Researcher: The target is a small ubiquitin-related modifier (SUMO) from Thalictroideae, one of a family of proteins that cells attach to other proteins. The binder is a nanobody, and both chains are numbered sequentially, without an antibody scheme.

Target sequence: MSEAADDDHIKLKIKDQNGKEMFFRIKRTTELGKVIKTYCDRQAMDPKIVRFFCDGQRIRGSETPAELDMDDDVEIDAMIHQTGG

Starting nanobody: QVQLVESGGGSVQAGGSLRLSCAASGRTDGLAAMAWFRQAPGKERENVAVIILEDEIMYYAESVKGRFTISRDNAKNTVYLQMNSLKPEDTAVYYCAASDDPNRPFALNATAKYWGQGTQVTVSS

This is the structural model for those sequences.
């Protein structure tokens, strides 16, 4: 007989320009904006000062991994806006 | 009001696996997140994994990525930590924690209200 329920989650990494990484697993149907909010809350970061990119494409938040045809081991770049520095 | 009971700790050799369980009971319908923390001798307690219960968004510390998996059984109000490829540096007391803060469910270092008693995990060379 088959094993119990399948895992419908994908692995996702968010990396900032300093090389700091945070590691998540999310459903393919999860809006990426929820993951972004989680990242910002954990980092005590104002979401207005950071932008997120996957393969150079900006992520705005309403996208899901399923809509973007993402496979496992997704990498998202966090680009923190800095003034002067 | 919420009780957390861990189980599954023990001793294994490096490279081995253990699965921790955390059963939640009491007024569990208000919980927003559950998490695993660990504290090794001489170190500060650190968060190793979080699950946001509504969305099933899961976070992992860098030190355990790819080796540990948090999961849950909704019917049993139980959260698991599957620990694979264990290393001696994973030796610690592991604690289950939970938060009922709907506004900051991911910030369990600040919002965790309920804690288990801890279960020892020892990984030998």
């Amino acid at each position: 007989m088959s094993e119990a329920a399948d895992d419908d989650h994908i692995k996702l990494k968010i990396k900032d320009q300093n090389g700091k990484e945070m590691f998540f697993r999310i459903k393919r149907t999860t809006e990426l904006g929820k993951v972004i909010k989680t990242y910002c809350d954990r980092q005590a970061m104002d979401p207005k000062i950071v932008r997120f990119f996957c393969d150079g494409q900006r992520i705005r938040g309403s996208e899901t991994p399923a809509e973007l045809d993402m496979d496992d081991d997704v990498e998202i770049d966090a680009m923190i806006h800095q003034t002067g520095g | 009001q919420v009780q957390l009971v861990e189980s599954g700790g023990g001793s294994v050799q490096a490279g081995g696996s253990l699965r921790l369980s955390c059963a939640a009971s009491g007024r569990t319908d208000g919980l927003a997140a559950m998490a695993w923390f660990r504290q090794a001798p001489g170190k500060e307690r650190e968060n190793v994994a979080v699950i946001i219960l509504e969305d099933e968004i899961m976070y992992y510390a860098e030190s355990v990525k790819g080796r540990f998996t948090i999961s849950r059984d909704n019917a049993k109000n139980t959260v698991y930590l599957q620990m694979n490829s264990l290393k001696p540096e994973d030796t610690a007391v592991y604690y289950c924690a939970a938060s009922d803060d709907p506004n900051r469910p991911f910030a369990l270092n600040a919002t965790a209200k309920y804690w288990g008693q801890g279960t020892q995990v020892t990984v030998s060379s």

Where does it sit?

Modeller: Along the target's strand from E21 to K27 and the neighboring helix, which carries K34, T38, D41 and R42. The nanobody presents CDR2, nearby framework residues and part of CDR3. Every structure and outcome here is computed, and none has been checked by experiment.

Researcher: Each replacement I ask about is in the nanobody. What does P105S in CDR3 do?

Modeller: It is predicted to boost binding greatly, and this candidate becomes the working design. The proline has no consistent target contact, the serine only grazes the target's D41, and the nanobody's F106 loses contact with the target's F24. Those contacts don't explain the gain. Removing proline's backbone constraint may let the loop settle better.

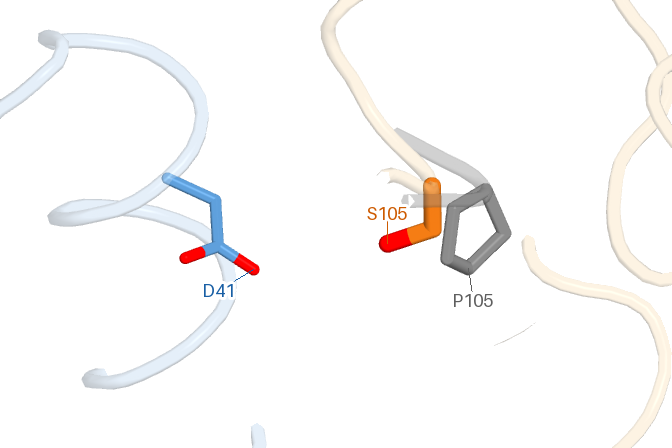
P105S near the target's D41, with the old side chain gray, the new one orange and target residues blue. The close-ups each come from a single predicted structure, whose polar contacts are dashed; some don't hold up in repeat predictions, and the text doesn't count them.

Researcher: What about Y59F in CDR2 with S105D?

Modeller: Predicted binding is about level, so the working design stays. Phenylalanine keeps the tyrosine's contacts with the target's M22, F24 and R42 and adds T38, while aspartate loses the faint touch on D41. The ring at 59 seems to matter more than its hydroxyl.

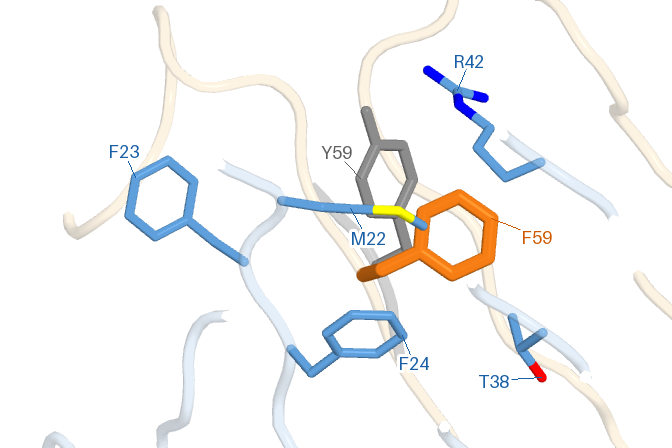
Y59F beside the target's M22, F23, F24, T38 and R42.

Researcher: And D55R in CDR2?

Modeller: That is predicted to impair binding severely. D55 forms a salt bridge with the target's K34, whereas the arginine candidate has no reliable docked arrangement. A positive charge facing that lysine is a plausible cause.

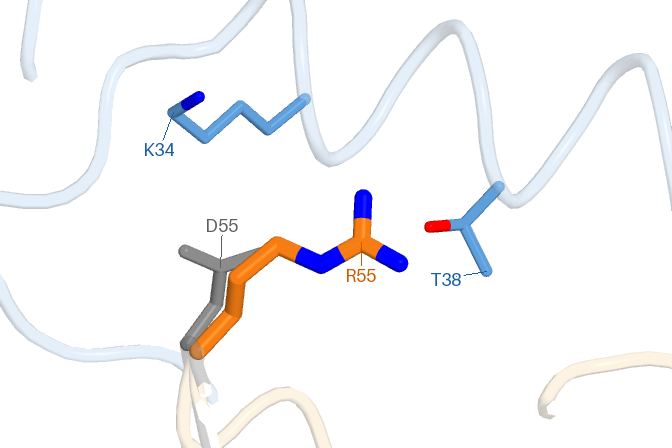
D55R with the target's K34 and T38.

Researcher: How does I57G, in the same loop, fare?

Modeller: It underperforms badly in silico. The isoleucine nestles against the target's I26, T30, K34 and V35, where strand meets helix. With glycine, the complex cannot be modelled confidently, probably because no side chain remains to fill that largely hydrophobic groove.

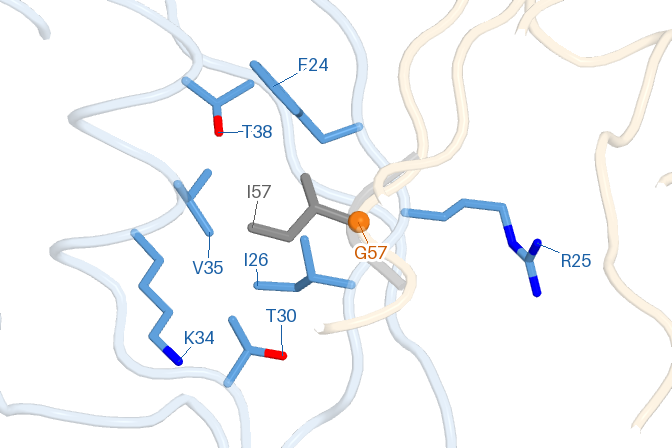
I57G laid onto the earlier design's pose, with the target's F24, R25, I26, T30, K34, V35 and T38.

Researcher: What happens with F106W in CDR3?

Modeller: Predicted binding hardly moves, and phenylalanine stays. It only brushes the target's R42, while tryptophan rests against T38 and D41 and hydrogen-bonds to D41. Extra contacts do not automatically make a better design.

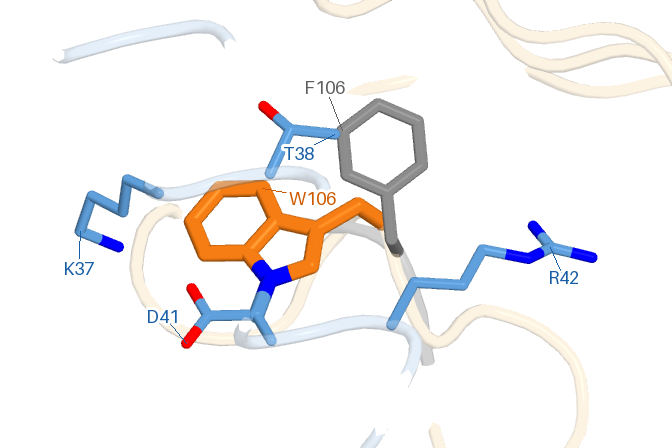
F106W with the target's K37, T38, D41 and R42.

Researcher: Suppose D55P and E56W go into CDR2 together.

Modeller: The pair is predicted to diminish binding sharply. The original acids form salt bridges with the target's K34 and K27, respectively, and the candidate has no trustworthy placement. Lost charge, proline's rigidity and tryptophan's bulk could each contribute.

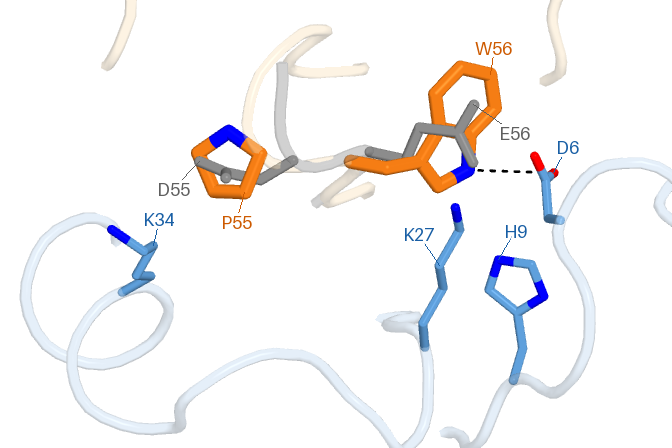
E56W and D55P with the target's D6, H9, K27 and K34.

Researcher: What of M58Y in CDR2 with S105E?

Modeller: This candidate underperforms by a wide margin in silico. Like methionine, tyrosine lies against the target's H9 and R25 and keeps a backbone hydrogen bond with R25. Glutamate grazes K37 instead of D41. Elsewhere, the nanobody's I57 loses the target's V35, and its Y60 loses R25. The ring may nudge CDR2 out of place, though either replacement could be responsible.

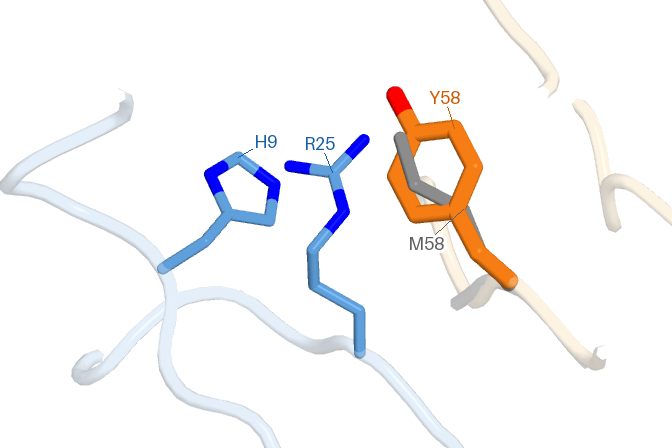
M58Y beside the target's H9 and R25.

Researcher: And N103K with F106Y, both in CDR3?

Modeller: They perform much like the working design in silico and are not kept. Lysine gives up the asparagine's slight contacts with the target's K37 and D41. Tyrosine leans on K37, T38 and D41, so again a different ring reaches more of the helix without an overall gain.

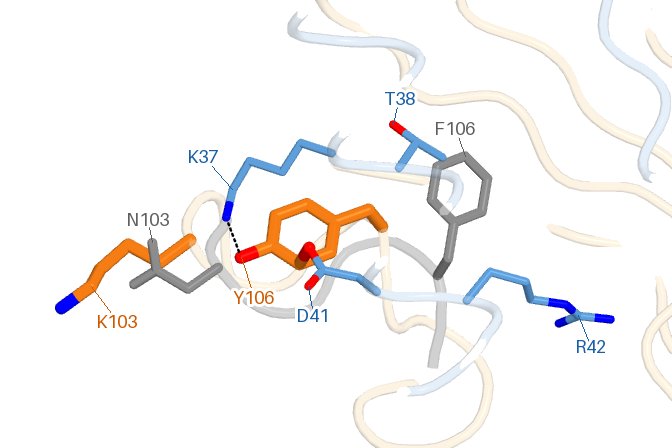
F106Y and N103K with the target's K37, T38, D41 and R42.

Researcher: How about D55N with Y59F?

Modeller: Binding is predicted to stay about the same, so neither is adopted. F59 again adds the target's T38. Asparagine loses the salt bridge and just skims T30 and K34. That bridge therefore looks dispensable here, which suggests D55R suffers from arginine's charge or size more than from the missing acid.

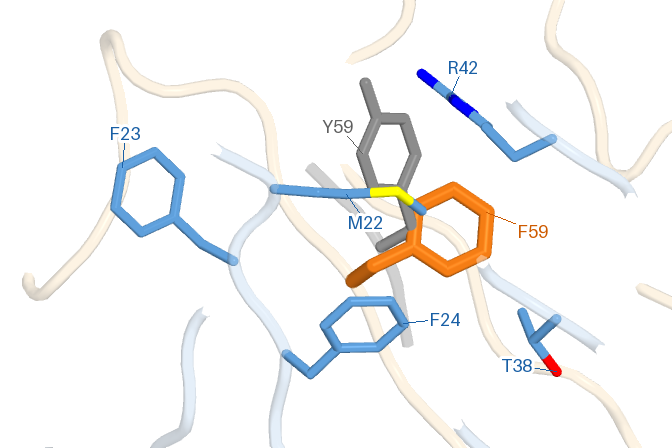
Y59F with the target's M22, F23, F24, T38 and R42.

Researcher: What does M58K do alone?

Modeller: It is predicted to impair binding heavily. Lysine keeps methionine's contacts with the target's H9 and R25 and even gains a salt bridge to D6, but the nanobody's E56 loses its bridge to K27. A positive charge probably sits poorly so near R25 and K27.

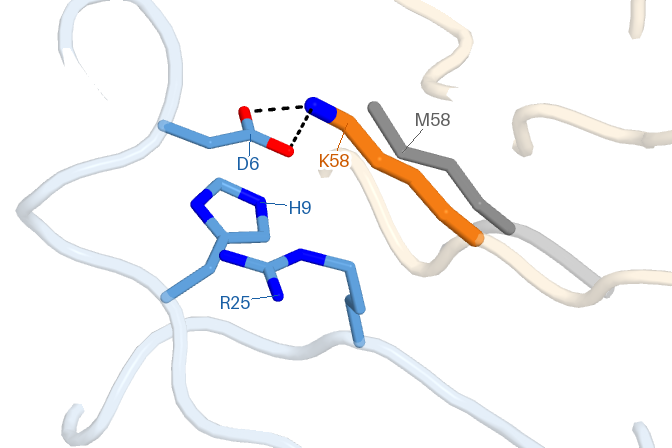
M58K with the target's D6, H9 and R25.

Researcher: And F106L?

Modeller: There is no appreciable change in silico, and the working design stands. Phenylalanine's light touch on the target's R42 disappears, and leucine finds no lasting contact. An aromatic ring appears unnecessary here.

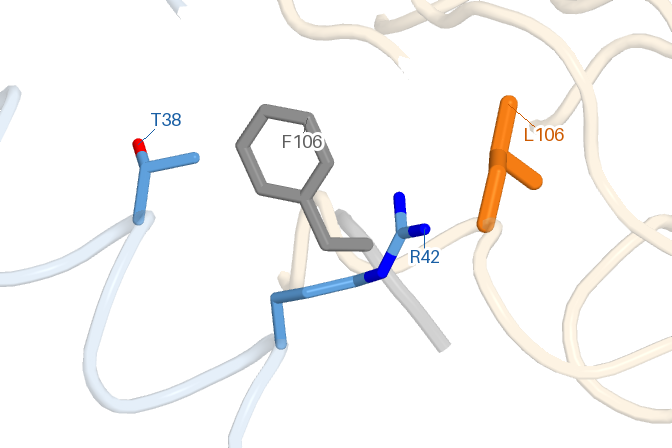
F106L near the target's T38 and R42.

Researcher: What comes of E56D with M58S?

Modeller: Together they are predicted to improve binding, and both enter the working design. The shorter acid keeps the salt bridge with the target's K27 and hydrogen-bonds to H9. Serine gives up methionine's side-chain packing, but retains the backbone bond with R25 and adds its own hydrogen bond to that residue's backbone. The nanobody's I52 also meets the target's T38. Shorter side chains may let CDR2 sit closer, though the credit can't be divided.

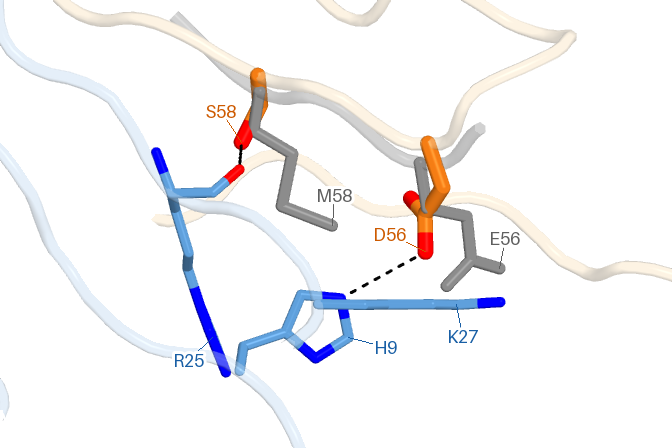
E56D and M58S with the target's H9, R25 and K27.

Researcher: What about I57E with S58D?

Modeller: A steep drop in binding is predicted. In the working design, I57 contacts the target's F24, I26, T30, K34, V35 and T38, while S58 holds the R25 backbone. The candidate yields no dependable complex. Burying a charge in the isoleucine's groove is likely costly, although the aspartate may hurt too.

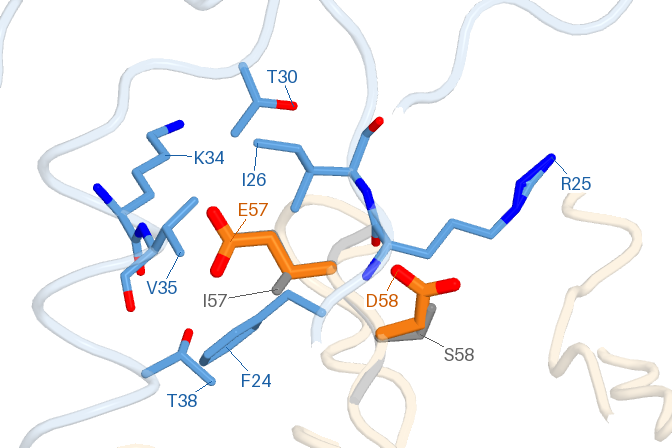
I57E and S58D laid onto the earlier design's pose, with the target's F24, R25, I26, T30, K34, V35 and T38.

Researcher: How does L108Y in CDR3 compare?

Modeller: It comes out even in silico, so leucine remains. A glancing contact with the target's R42 becomes a backbone-to-backbone hydrogen bond, which does not directly involve the new ring.

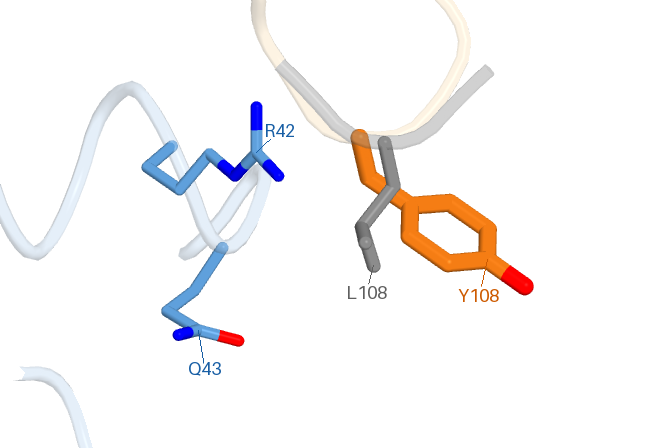
L108Y near the target's R42 and Q43.

Researcher: And D56F with S58W?

Modeller: These are predicted to diminish binding drastically. They remove the acid that engages the target's H9 and K27 and the hydroxyl that bonds to R25, and no convincing docking emerges. Two large rings may crowd this polar stretch.

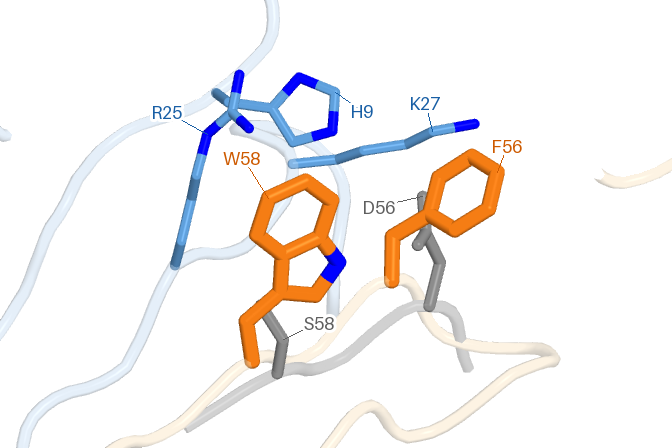
D56F and S58W with the target's H9, R25 and K27.

Researcher: What happens with V50I in CDR2 and F106G?

Modeller: The candidate outperforms the working design in silico and replaces it. Isoleucine loses valine's marginal contact with the target's R42, and the backbone hydrogen bond at 106 moves from R42 to D41. The nanobody's A107 makes the same switch, its N103 gains a backbone hydrogen bond to K37, and its N47 loses a hydrogen bond to R42. Glycine's flexibility may let CDR3 resettle along the helix, but neither replacement appears alone.

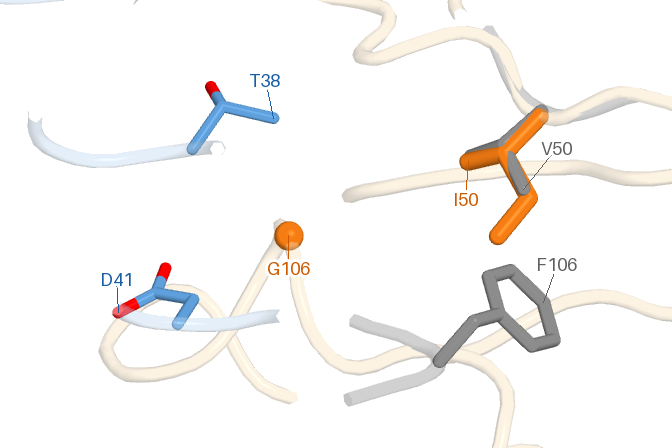
F106G and V50I, with the old binder laid onto the new pose and the target's T38 and D41.

Researcher: What about G106D with N109K, also in CDR3?

Modeller: They are predicted to impair binding, so both are dropped. Neither new residue holds a target contact. The bond from 106 to D41 goes, as does N109's slight touch on R42, and N103 and A107 let go of K37 and D41. Aspartate near the target's D41 and lysine near its R42 could each be repelled.

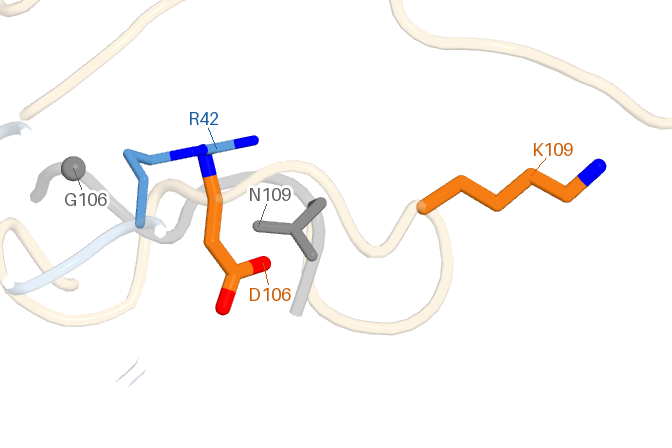
G106D and N109K, with the old binder laid onto the new pose and the target's R42.

Researcher: And N109Q?

Modeller: Predicted binding is essentially unchanged, and asparagine stays. The longer glutamine turns a faint contact with the target's R42 into packing and a hydrogen bond, and the nanobody's S105 gains a backbone hydrogen bond to D41. The contacts don't reveal why this brings no benefit.

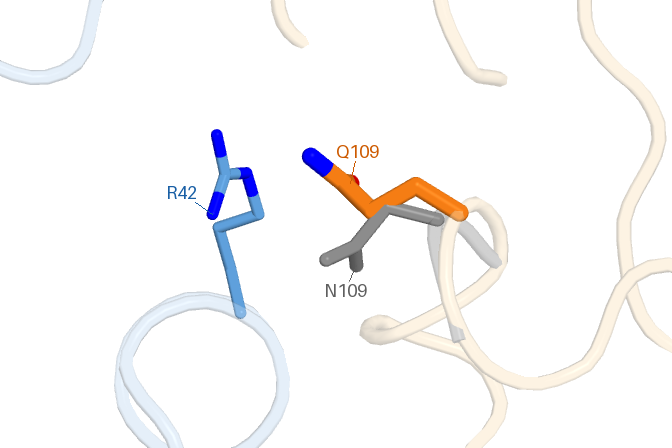
N109Q beside the target's R42.

Researcher: How does S58Y fare with P102V in CDR3?

Modeller: The pair strongly underperforms in silico. Valine skims the target's K37 just as proline does. Tyrosine lies against H9 and R25 and keeps the backbone pairing, but lacks serine's extra hydrogen bond. The nanobody's I57, Y59 and T69 lose the target's F24, T38 and R25, respectively. As with M58Y, a ring here may displace CDR2, though the accompanying replacement could contribute.

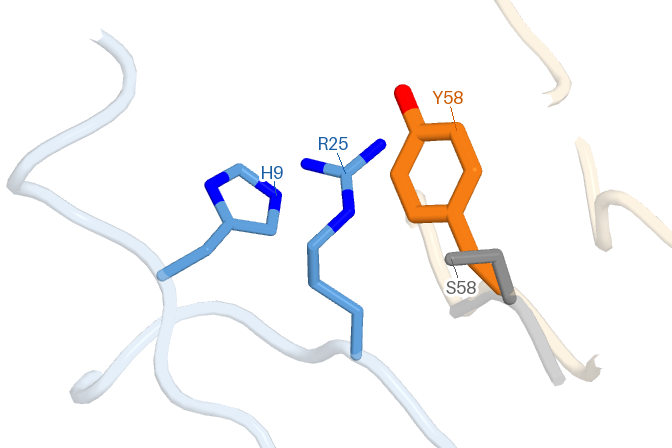
S58Y with the target's H9 and R25.

Researcher: Which design is best overall?

Modeller: The one carrying V50I, E56D, M58S, P105S and F106G. It is predicted to bind far better than the start, and its interface is modelled with confidence.

Final nanobody: QVQLVESGGGSVQAGGSLRLSCAASGRTDGLAAMAWFRQAPGKERENVAIIILEDDISYYAESVKGRFTISRDNAKNTVYLQMNSLKPEDTAVYYCAASDDPNRSGALNATAKYWGQGTQVTVSS

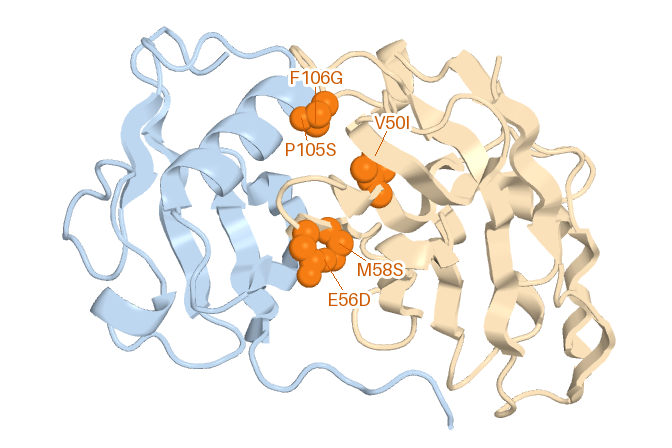
The whole final complex, with the target pale blue, the nanobody pale orange and side chains that differ from the start as orange spheres.

Researcher: So what does this target want from a binder?

Modeller: The predictions favor a close fit from CDR2 and the adjoining framework. Nanobody positions 58 and 60 pair through their backbones with the target's R25 and F23. Hydrophobic I57 fills the groove between strand and helix, and either tyrosine or phenylalanine at 59 covers the target's M22, F24, T38 and R42. Small polar residues suit the rest: aspartate or asparagine at 55 near K34, aspartate at 56 near H9 and K27, and serine at 58.

In CDR3, they favor serine over proline at 105 and, alongside I50, glycine at 106, with backbone hydrogen bonds to the target's K37 and D41. Added contacts from larger residues at 106, 108 or 109 bring no predicted gain.

They disfavor arginine at 55, lysine at 58 and glycine at 57. On evidence from paired replacements only, also avoid proline at 55, acids at 57 or 58, bulky rings at 56 or 58, and D106 combined with K109.